A protein surface that mixes charged side chains, exposed backbone and hydrophobic patches poses a chemical problem: a binder must cover the greasy groups while giving partners to the polar groups it takes out of water. Here that surface belonged to a CopC domain-containing protein from Telmatospirillum, and the binder was a nanobody. All structures were modeled, and the effects on binding were estimated from them without experimental testing.

Target sequence: MSIPRLPGFWLAIATAVLCLSWSSRAAMAKDRLDLRSSDPAAEAVVETSPSEVVLTFSAPVEPAYSFIAVLDGNGRRIDVGHMERDKTRAAVVHVPLFAKAQGPCLVNWRMVGREGQSANGSFSFVVAR

Starting nanobody: QVQLVESGGGVVQAGGSLRLSCAASGSTSNIYAMAWYRQAPGNVRRLVAAILVESGETNYEDSVRGRFTISRDNAENTVSLQMNSLKPEDTAIYYCNVGLDLDIFSPFAASWGQGTQVTVSS

Structure prediction before any mutation:
Amino acid sequence: MSIPRLPGFWLAIATAVLCLSWSSRAAMAKDRLDLRSSDPAAEAVVETSPSEVVLTFSAPVEPAYSFIAVLDGNGRRIDVGHMERDKTRAAVVHVPLFAKAQGPCLVNWRMVGREGQSANGSFSFVVAR
Amino acid sequence: QVQLVESGGGVVQAGGSLRLSCAASGSTSNIYAMAWYRQAPGNVRRLVAAILVESGETNYEDSVRGRFTISRDNAENTVSLQMNSLKPEDTAIYYCNVGLDLDIFSPFAASWGQGTQVTVSS
């Protein structure tokens, strides 16, 4: 005597798995938010400490929900905790620096795009004396 | 949340002086820097002066160095900007803001206040 199987139970499991797969695939199909370029460029060696760091992204960004920190070689933060979206380019942000840096600098960022996507990353540059 | 209120703006003749004040209130324990910005018509908001809370170290935009002095009153969470030898090109809306000591997983900066207008007539 075999135990009867409930077809609704197996169908519900298969449906849930397919829905999860489509939801994950749809979220992964959103326009990705990537850092396209920066000034100073990643790995650049600059002769004088810049007055700002400029980041250019692959999509429009929302600075109010985003975070950037610029650290010098001693781990001291040299930005003032704010960024401003460029006046005409919605994918560009300006990060003012208050302190002059020497040596390696690390830029850590977490950015939120206008479509709600998020990304994070880091890059470095070096200030020669 | 940090709330910022600027005051002390006004109309002054070239060569005159003004003192701006900014009070920070709310969740102020994570403030690591306080700063003044200005925005002239048709331009982006630009940093004018900043002060680090812990060290008291200051820095200034080149065009104001020697004329403007940023200072902070630790007990009141107040930052001031003494502006001397004012020029017509100093005409702008002045804003203060703060830098919060957040890690990269804390997604928000402090919001801007309304600012205070400074107008320097010749």
């Amino acid at each position: 005597m075999s135990i009867p199987r409930l077809p609704g139970f197996w169908l519900a499991i298969a449906t849930a798995v397919l829905c999860l797969s489509w939801s994950s695939r749809a979220a992964m199909a959103k326009d990705r938010l990537d850092l396209r370029s920066s000034d100073p460029a990643a790995e650049a060696v600059v002769e004088t400490s810049p007055s700002e760091v400029v980041l250019t992204f692959s999509a429009p960004v929302e600075p109010a929900y985003s975070f950037i920190a610029v650290l010098d070689g001693n781990g001291r933060r040299i930005d003032v905790g704010h960024m401003e979206r460029d006046k005409t380019r919605a994918a560009v942000v300006h990060v003012p620096l208050f302190a002059k840096a020497q040596g390696p600098c690390l830029v850590n960022w977490r950015m939120v795009g206008r479509e709600g996507q998020s990304a994070n990353g880091s890059f470095s540059f070096v200030v020669a004396r | 949340q940090v709330q910022l209120v600027e005051s002390g703006g006004g109309v002054v003749q070239a060569g005159g002086s003004l003192r701006l004040s900014c009070a920070a209130s709310g969740s102020t324990s994570n403030i690591y820097a306080m700063a003044w910005y200005r925005q002239a018509p048709g331009n982006v908001r630009r940093l004018v002066a900043a002060i680090l809370v812990e060290s008291g170290e200051t820095n200034y935009e080149d065009s104001v160095r020697g004329r403007f002095t940023i200072s902070r009153d630790n007990a009141e969470n107040t930052v001031s900007l003494q502006m001397n030898s004012l020029k017509p090109e100093d005409t702008a809306i002045y804003y203060c803001n703060v830098g919060l000591d957040l890690d990269i997983f804390s997604p928000f900066a402090a919001s801007w206040g309304q600012g205070t207008q400074v107008t320097v007539s010749s």

Numbering ran sequentially along each chain, without an antibody scheme. At the start, binder Y32 in CDR1 hydrogen-bonded to target R77, D79 and G81. CDR2 gathered around target F98, while CDR3 reached target H82 and F67. Each trial modified the incumbent, the best design so far.

Trial 1 combined E to M at position 57, N to Q at position 97 and L to Y at position 102. The predicted effect was negative. Binder E57 had formed a salt bridge with target R76, which methionine could not reproduce, and binder N97 had hydrogen-bonded to target H82. The variant could not be placed reliably, and no single substitution could be blamed.

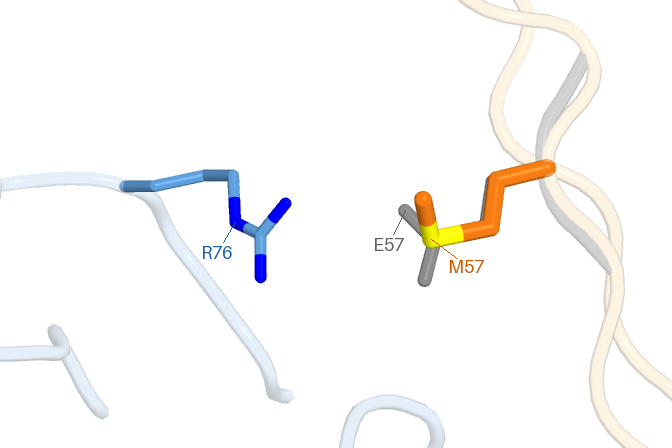
E to M at position 57 is overlaid on the earlier pose near target R76, with the old side chain gray, the new one orange and target residues blue. In every panel, a dashed line is a polar contact in that particular model; the discussion ignores those that don't recur across predictions.

Trial 2 made N to Q at position 59 and I to F at position 104. The calculation strongly favored the pair, and this design became the incumbent. The longer amide at position 59 moved its hydrogen bond from the backbone of target F98 to that of L97. Binder F104 kept the contact with target F67 and also reached N108, plausibly because a ring covered more of the strand surface. Neither substitution was tested alone.

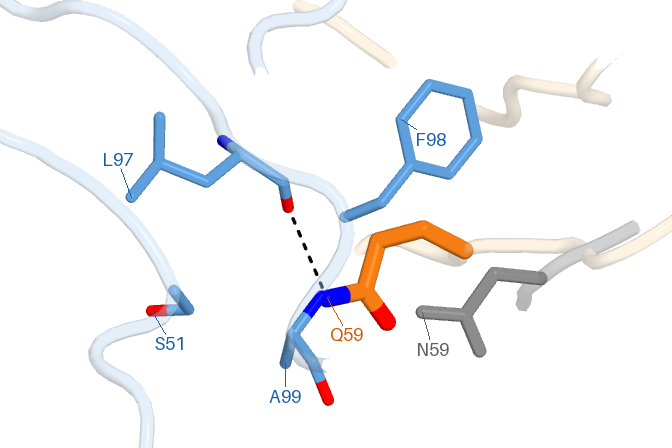
N to Q at position 59 is shown with target S51, L97, F98 and A99.

Trial 3, L to F at position 100 with F to G at position 104, was strongly disfavored by the calculation. The backbone of binder F100 found hydrogen bonds to target R77 and G81, but glycine gave up the packing against target F67 and N108. The nanobody shifted, and its Y32 lost its hydrogen bonds to target R77 and D79.

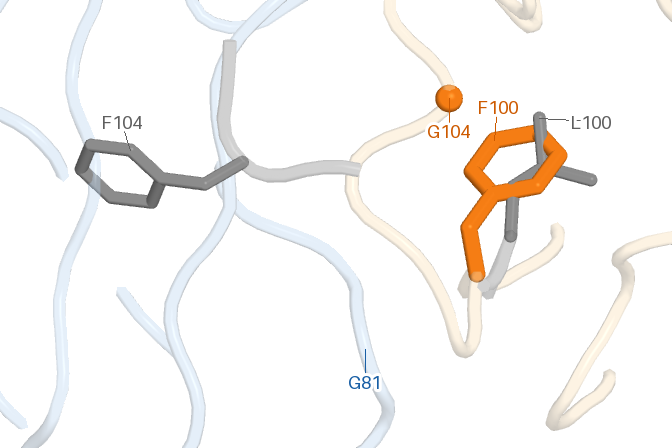
F to G at position 104 and L to F at position 100 appear with target G81, the old binder overlaid on the new pose.

Trial 4 changed I to M at position 51, and a much weaker binder was expected. Binder I51 had only grazed target F98, and the variant had no dependable placement, so the contacts did not explain the loss.

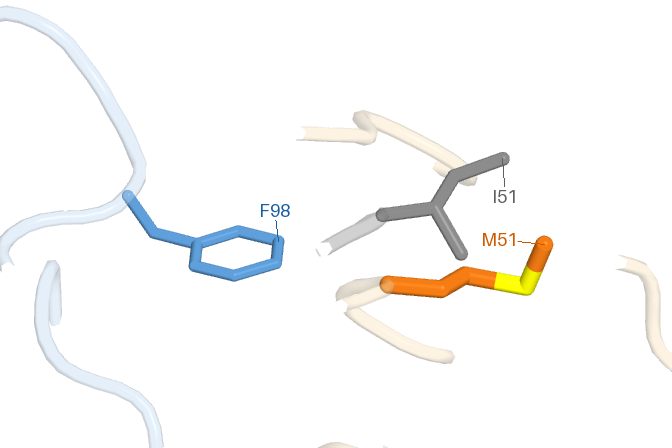
I to M at position 51 is shown with target F98.

Trial 5 paired Y to W at position 32 with F to Q at position 104. The predicted effect was strongly negative. The substitutions removed the hydroxyl near target R77 and D79 and the ring against target F67. Either loss could have mattered, and the modeled complex was uncertain.

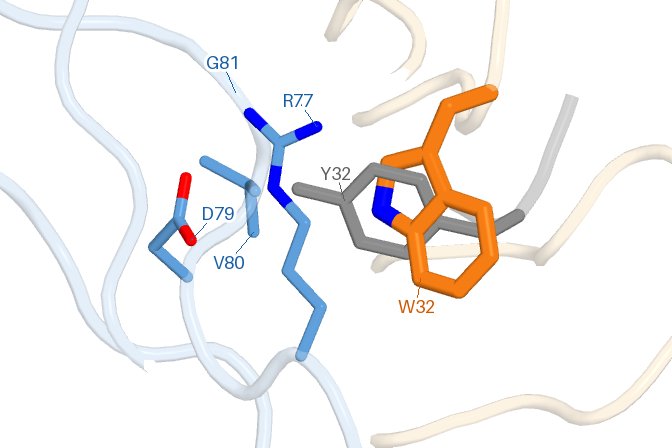
Y to W at position 32 appears with target R77, D79, V80 and G81.

In trial 6, Y to S at position 32 was strongly disfavored by the calculation. No trustworthy binding geometry emerged. Serine retained a hydroxyl but probably lacked the reach to bond with target R77 and D79, and it had no ring to lay against the arginine.

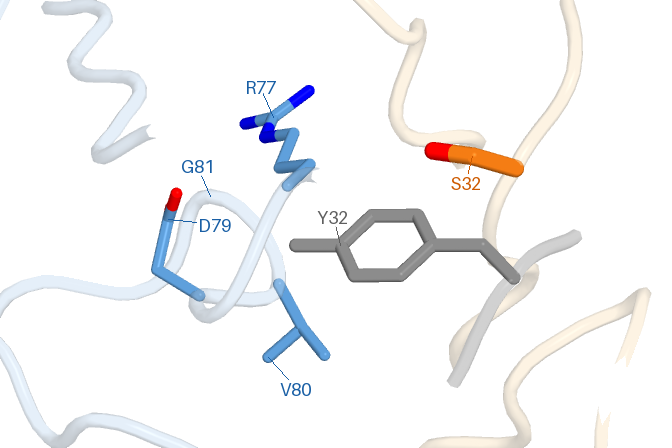
Y to S at position 32 appears with target R77, D79, V80 and G81.

Trial 7 introduced A to V at position 50, L to A at position 52 and G to N at position 99. This variant was expected to bind much more weakly. Binder V50 kept its neighbors, target V80 and F98, and binder N99 bonded to the backbone of target V80, but binder A52 fell short of target K100. The nanobody moved and lost framework hydrogen bonds to target E84 and K87, which may have outweighed the local gain.

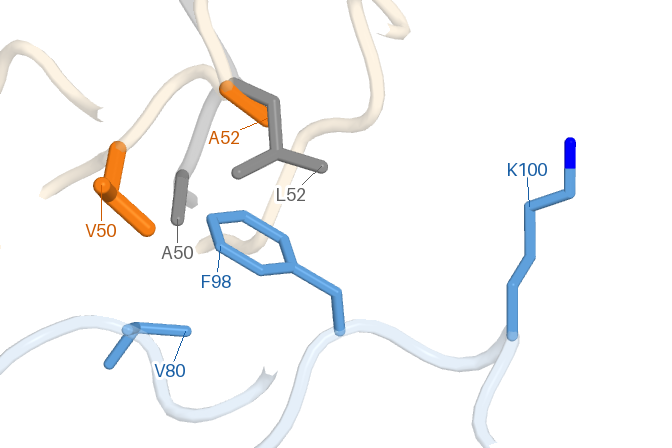
A to V at position 50 and L to A at position 52 are shown with target V80, F98 and K100.

For trial 8, I to S at position 51 and L to I at position 100, the predicted effect was strongly negative. The original residues had merely brushed target F98 and R77, respectively. Without a reliable model of the variant, the cause remained unclear.

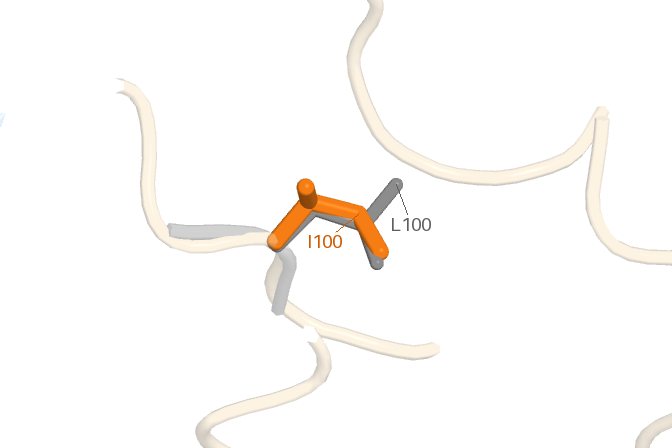
L to I at position 100 is overlaid on the earlier pose, with no target residue close enough to draw.

Trial 9 made F to L at position 105 and S to G at position 106, which the calculation strongly disfavored. Both binder residues had made only glancing contact with target R110, and the new complex was poorly defined. A change in CDR3 shape was possible, but the contacts offered no explanation.

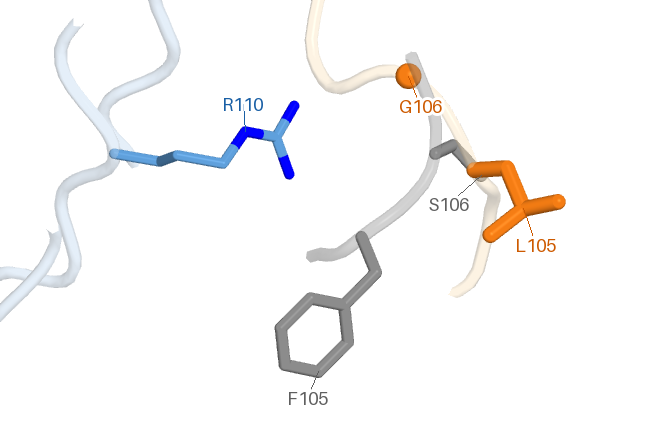
F to L at position 105 and S to G at position 106 are overlaid on the earlier pose near target R110.

Trial 10 combined Y to W at position 32, L to Q at position 52 and F to I at position 104. A much weaker binder was expected. These positions had engaged the target around R77, F98 and F67, respectively. With all altered together and no credible placement, their effects could not be separated.

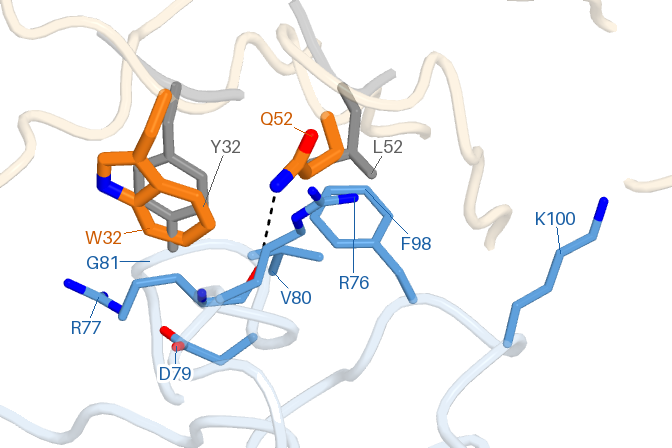
Y to W at position 32 and L to Q at position 52 appear with target residues including R77, D79, F98 and K100.

Trial 11, L to Y at position 52, had a strongly negative predicted effect. The leucine had rested against target F98 and K100. A larger, rigid ring may have crowded that space, although the model was too uncertain to show it.

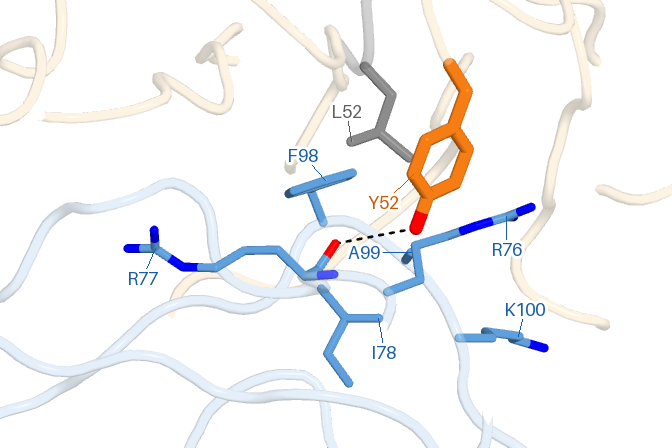
L to Y at position 52 is shown with target residues including R76, F98 and K100.

Trial 12 made Y to W at position 32, A to S at position 33 and L to R at position 52. It was disfavored by the calculation. Tryptophan spread across the target loop around V80 but lost the tyrosine's hydrogen bonds, while serine bonded to the V80 backbone. Arginine reached the backbone of target R77 but put positive charge beside target R76, a likely source of repulsion.

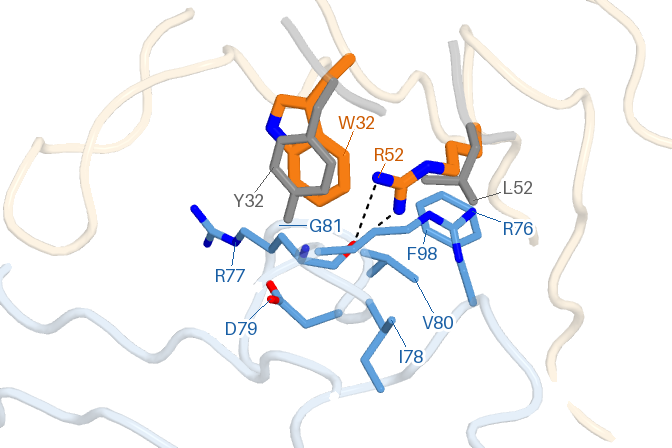
Y to W at position 32 and L to R at position 52 appear with target residues including R76, R77, D79 and F98.

Trial 13 brought together Q to F at position 59, V to K at position 98 and F to I at position 104. The predicted effect was strongly negative, and no convincing complex formed in the model. Phenylalanine could not replace the glutamine's hydrogen bond to the backbone of target L97, though the other substitutions may also have contributed.

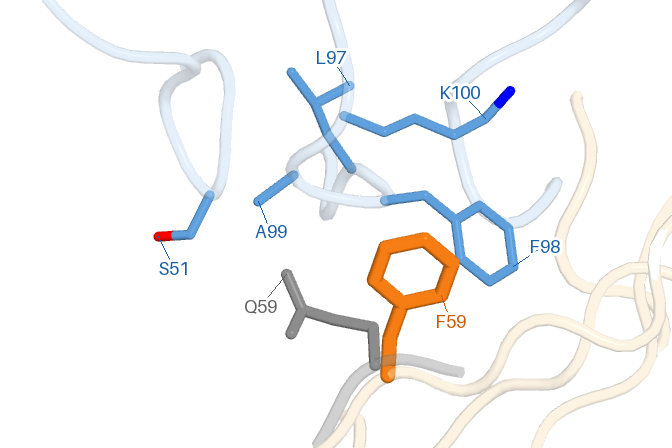
Q to F at position 59 is overlaid on the earlier pose near target residues including L97 and F98.

With E to V at position 57 and F to G at position 104, trial 14 was expected to give a much weaker binder. It removed both the acid that paired with target K100 in the incumbent and the ring that covered target F67 and N108. The variant's own contacts could not be established.

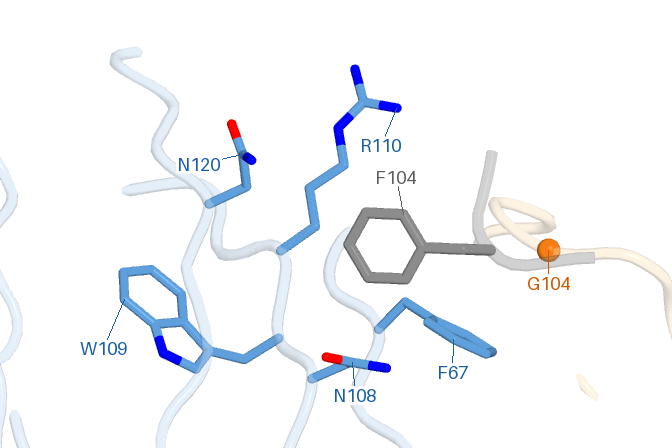
F to G at position 104 appears with target residues including F67, N108 and R110.

Trial 15 changed V to H at position 98 and was strongly disfavored by the calculation. Binder V98 had bonded to target H82 through its backbone, which histidine could also have supplied. The side chain may therefore have mattered for supporting CDR3, but no reliable geometry was available to confirm this.

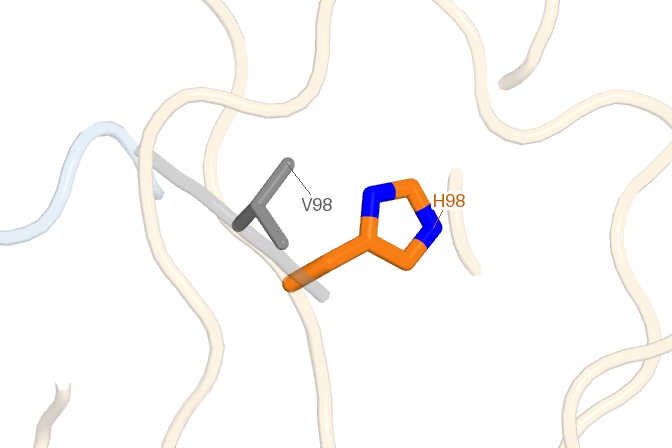
V to H at position 98 is shown, with no target residue close enough to draw.

Trial 16, F to P at position 104, had a strongly negative predicted effect. Where phenylalanine had lain against target F67 and N108, proline only skimmed F67 and R110. This single substitution supported a role for the aromatic ring, although proline's backbone constraint could have added to the cost.

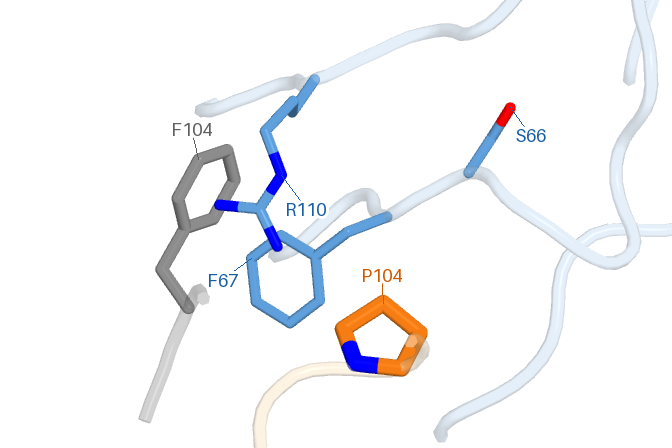
F to P at position 104 appears with target S66, F67 and R110, the old binder overlaid on the new pose.

Trial 17 changed L to E at position 52. The variant was expected to be a much stronger binder and became the incumbent. Glutamate kept the contact with target F98 and exchanged packing against target K100 for a salt bridge with R76. Its methylene groups probably served the aromatic neighbor while its carboxylate complemented the basic surroundings, something the alanine, glutamine, tyrosine and arginine tried here could not do.

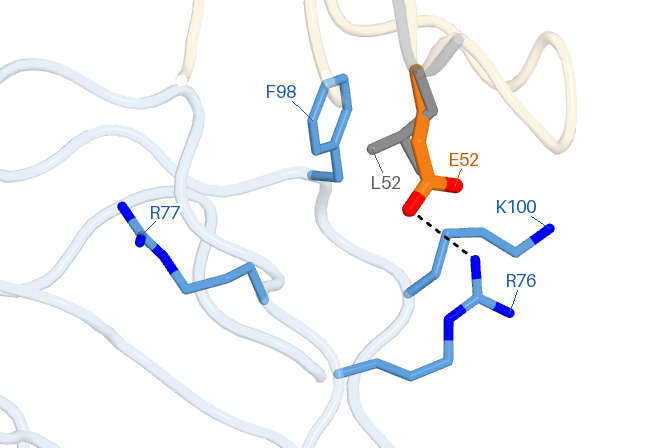
L to E at position 52 is shown with target R76, R77, F98 and K100.

Trial 18 combined A to S at position 33, L to S at position 100 and P to G at position 107. The predicted effect was positive, and all were kept. Binder S33 stayed against target F98 and added a hydrogen bond to the backbone of target V80. Binder S100 and G107 hardly met the target, but binder D103 gained contact with target F67 and a salt bridge to target R77, perhaps because CDR3 could settle differently. The credit belonged to the set.

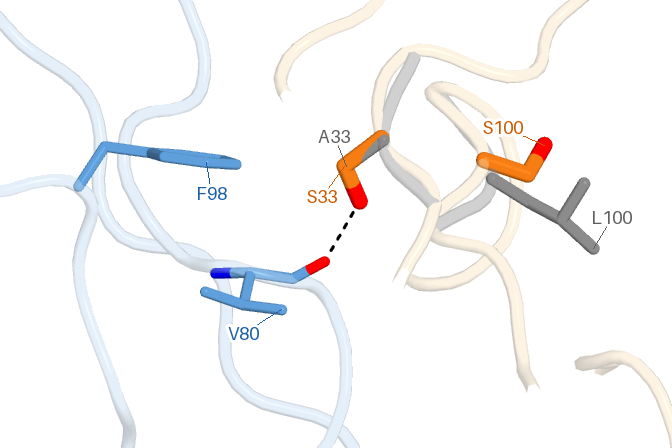
A to S at position 33 and L to S at position 100 appear with target V80 and F98.

The best design overall came from trial 18 and carried binder S33, E52, Q59, S100, F104 and G107. Its interface was modeled with confidence, and it was expected to bind much more strongly than the starting nanobody.

Final nanobody: QVQLVESGGGVVQAGGSLRLSCAASGSTSNIYSMAWYRQAPGNVRRLVAAIEVESGETQYEDSVRGRFTISRDNAENTVSLQMNSLKPEDTAIYYCNVGSDLDFFSGFAASWGQGTQVTVSS

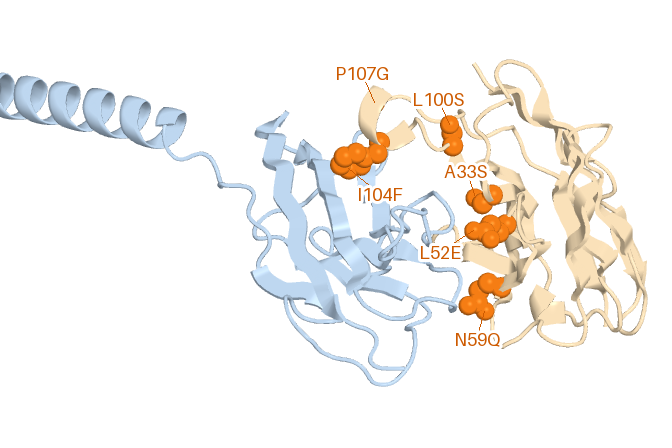
The whole final complex shows the target in pale blue, the binder in pale orange and side chains that differ from the start as orange spheres.

The predictions favored a binder with tyrosine at position 32, hydrogen-bonding to target R77 and D79, and phenylalanine at position 104, lying across the target strands around F67 and N108. At position 52 they favored glutamate, which touched target F98 and paired with a nearby base: target R76 at first, and K100 in the final model. Polar side chains at binder positions 33 and 59 suited the exposed target backbone, though each was supported only in combination. Binder N97 and the backbone of V98 held target H82.

The calculation disfavored serine at binder position 32, proline at 104, tyrosine at 52 and, within combined substitutions, tryptophan at 32 or arginine at 52. It also favored leaving binder I51 and V98 intact, even though their side chains showed little direct engagement with the target.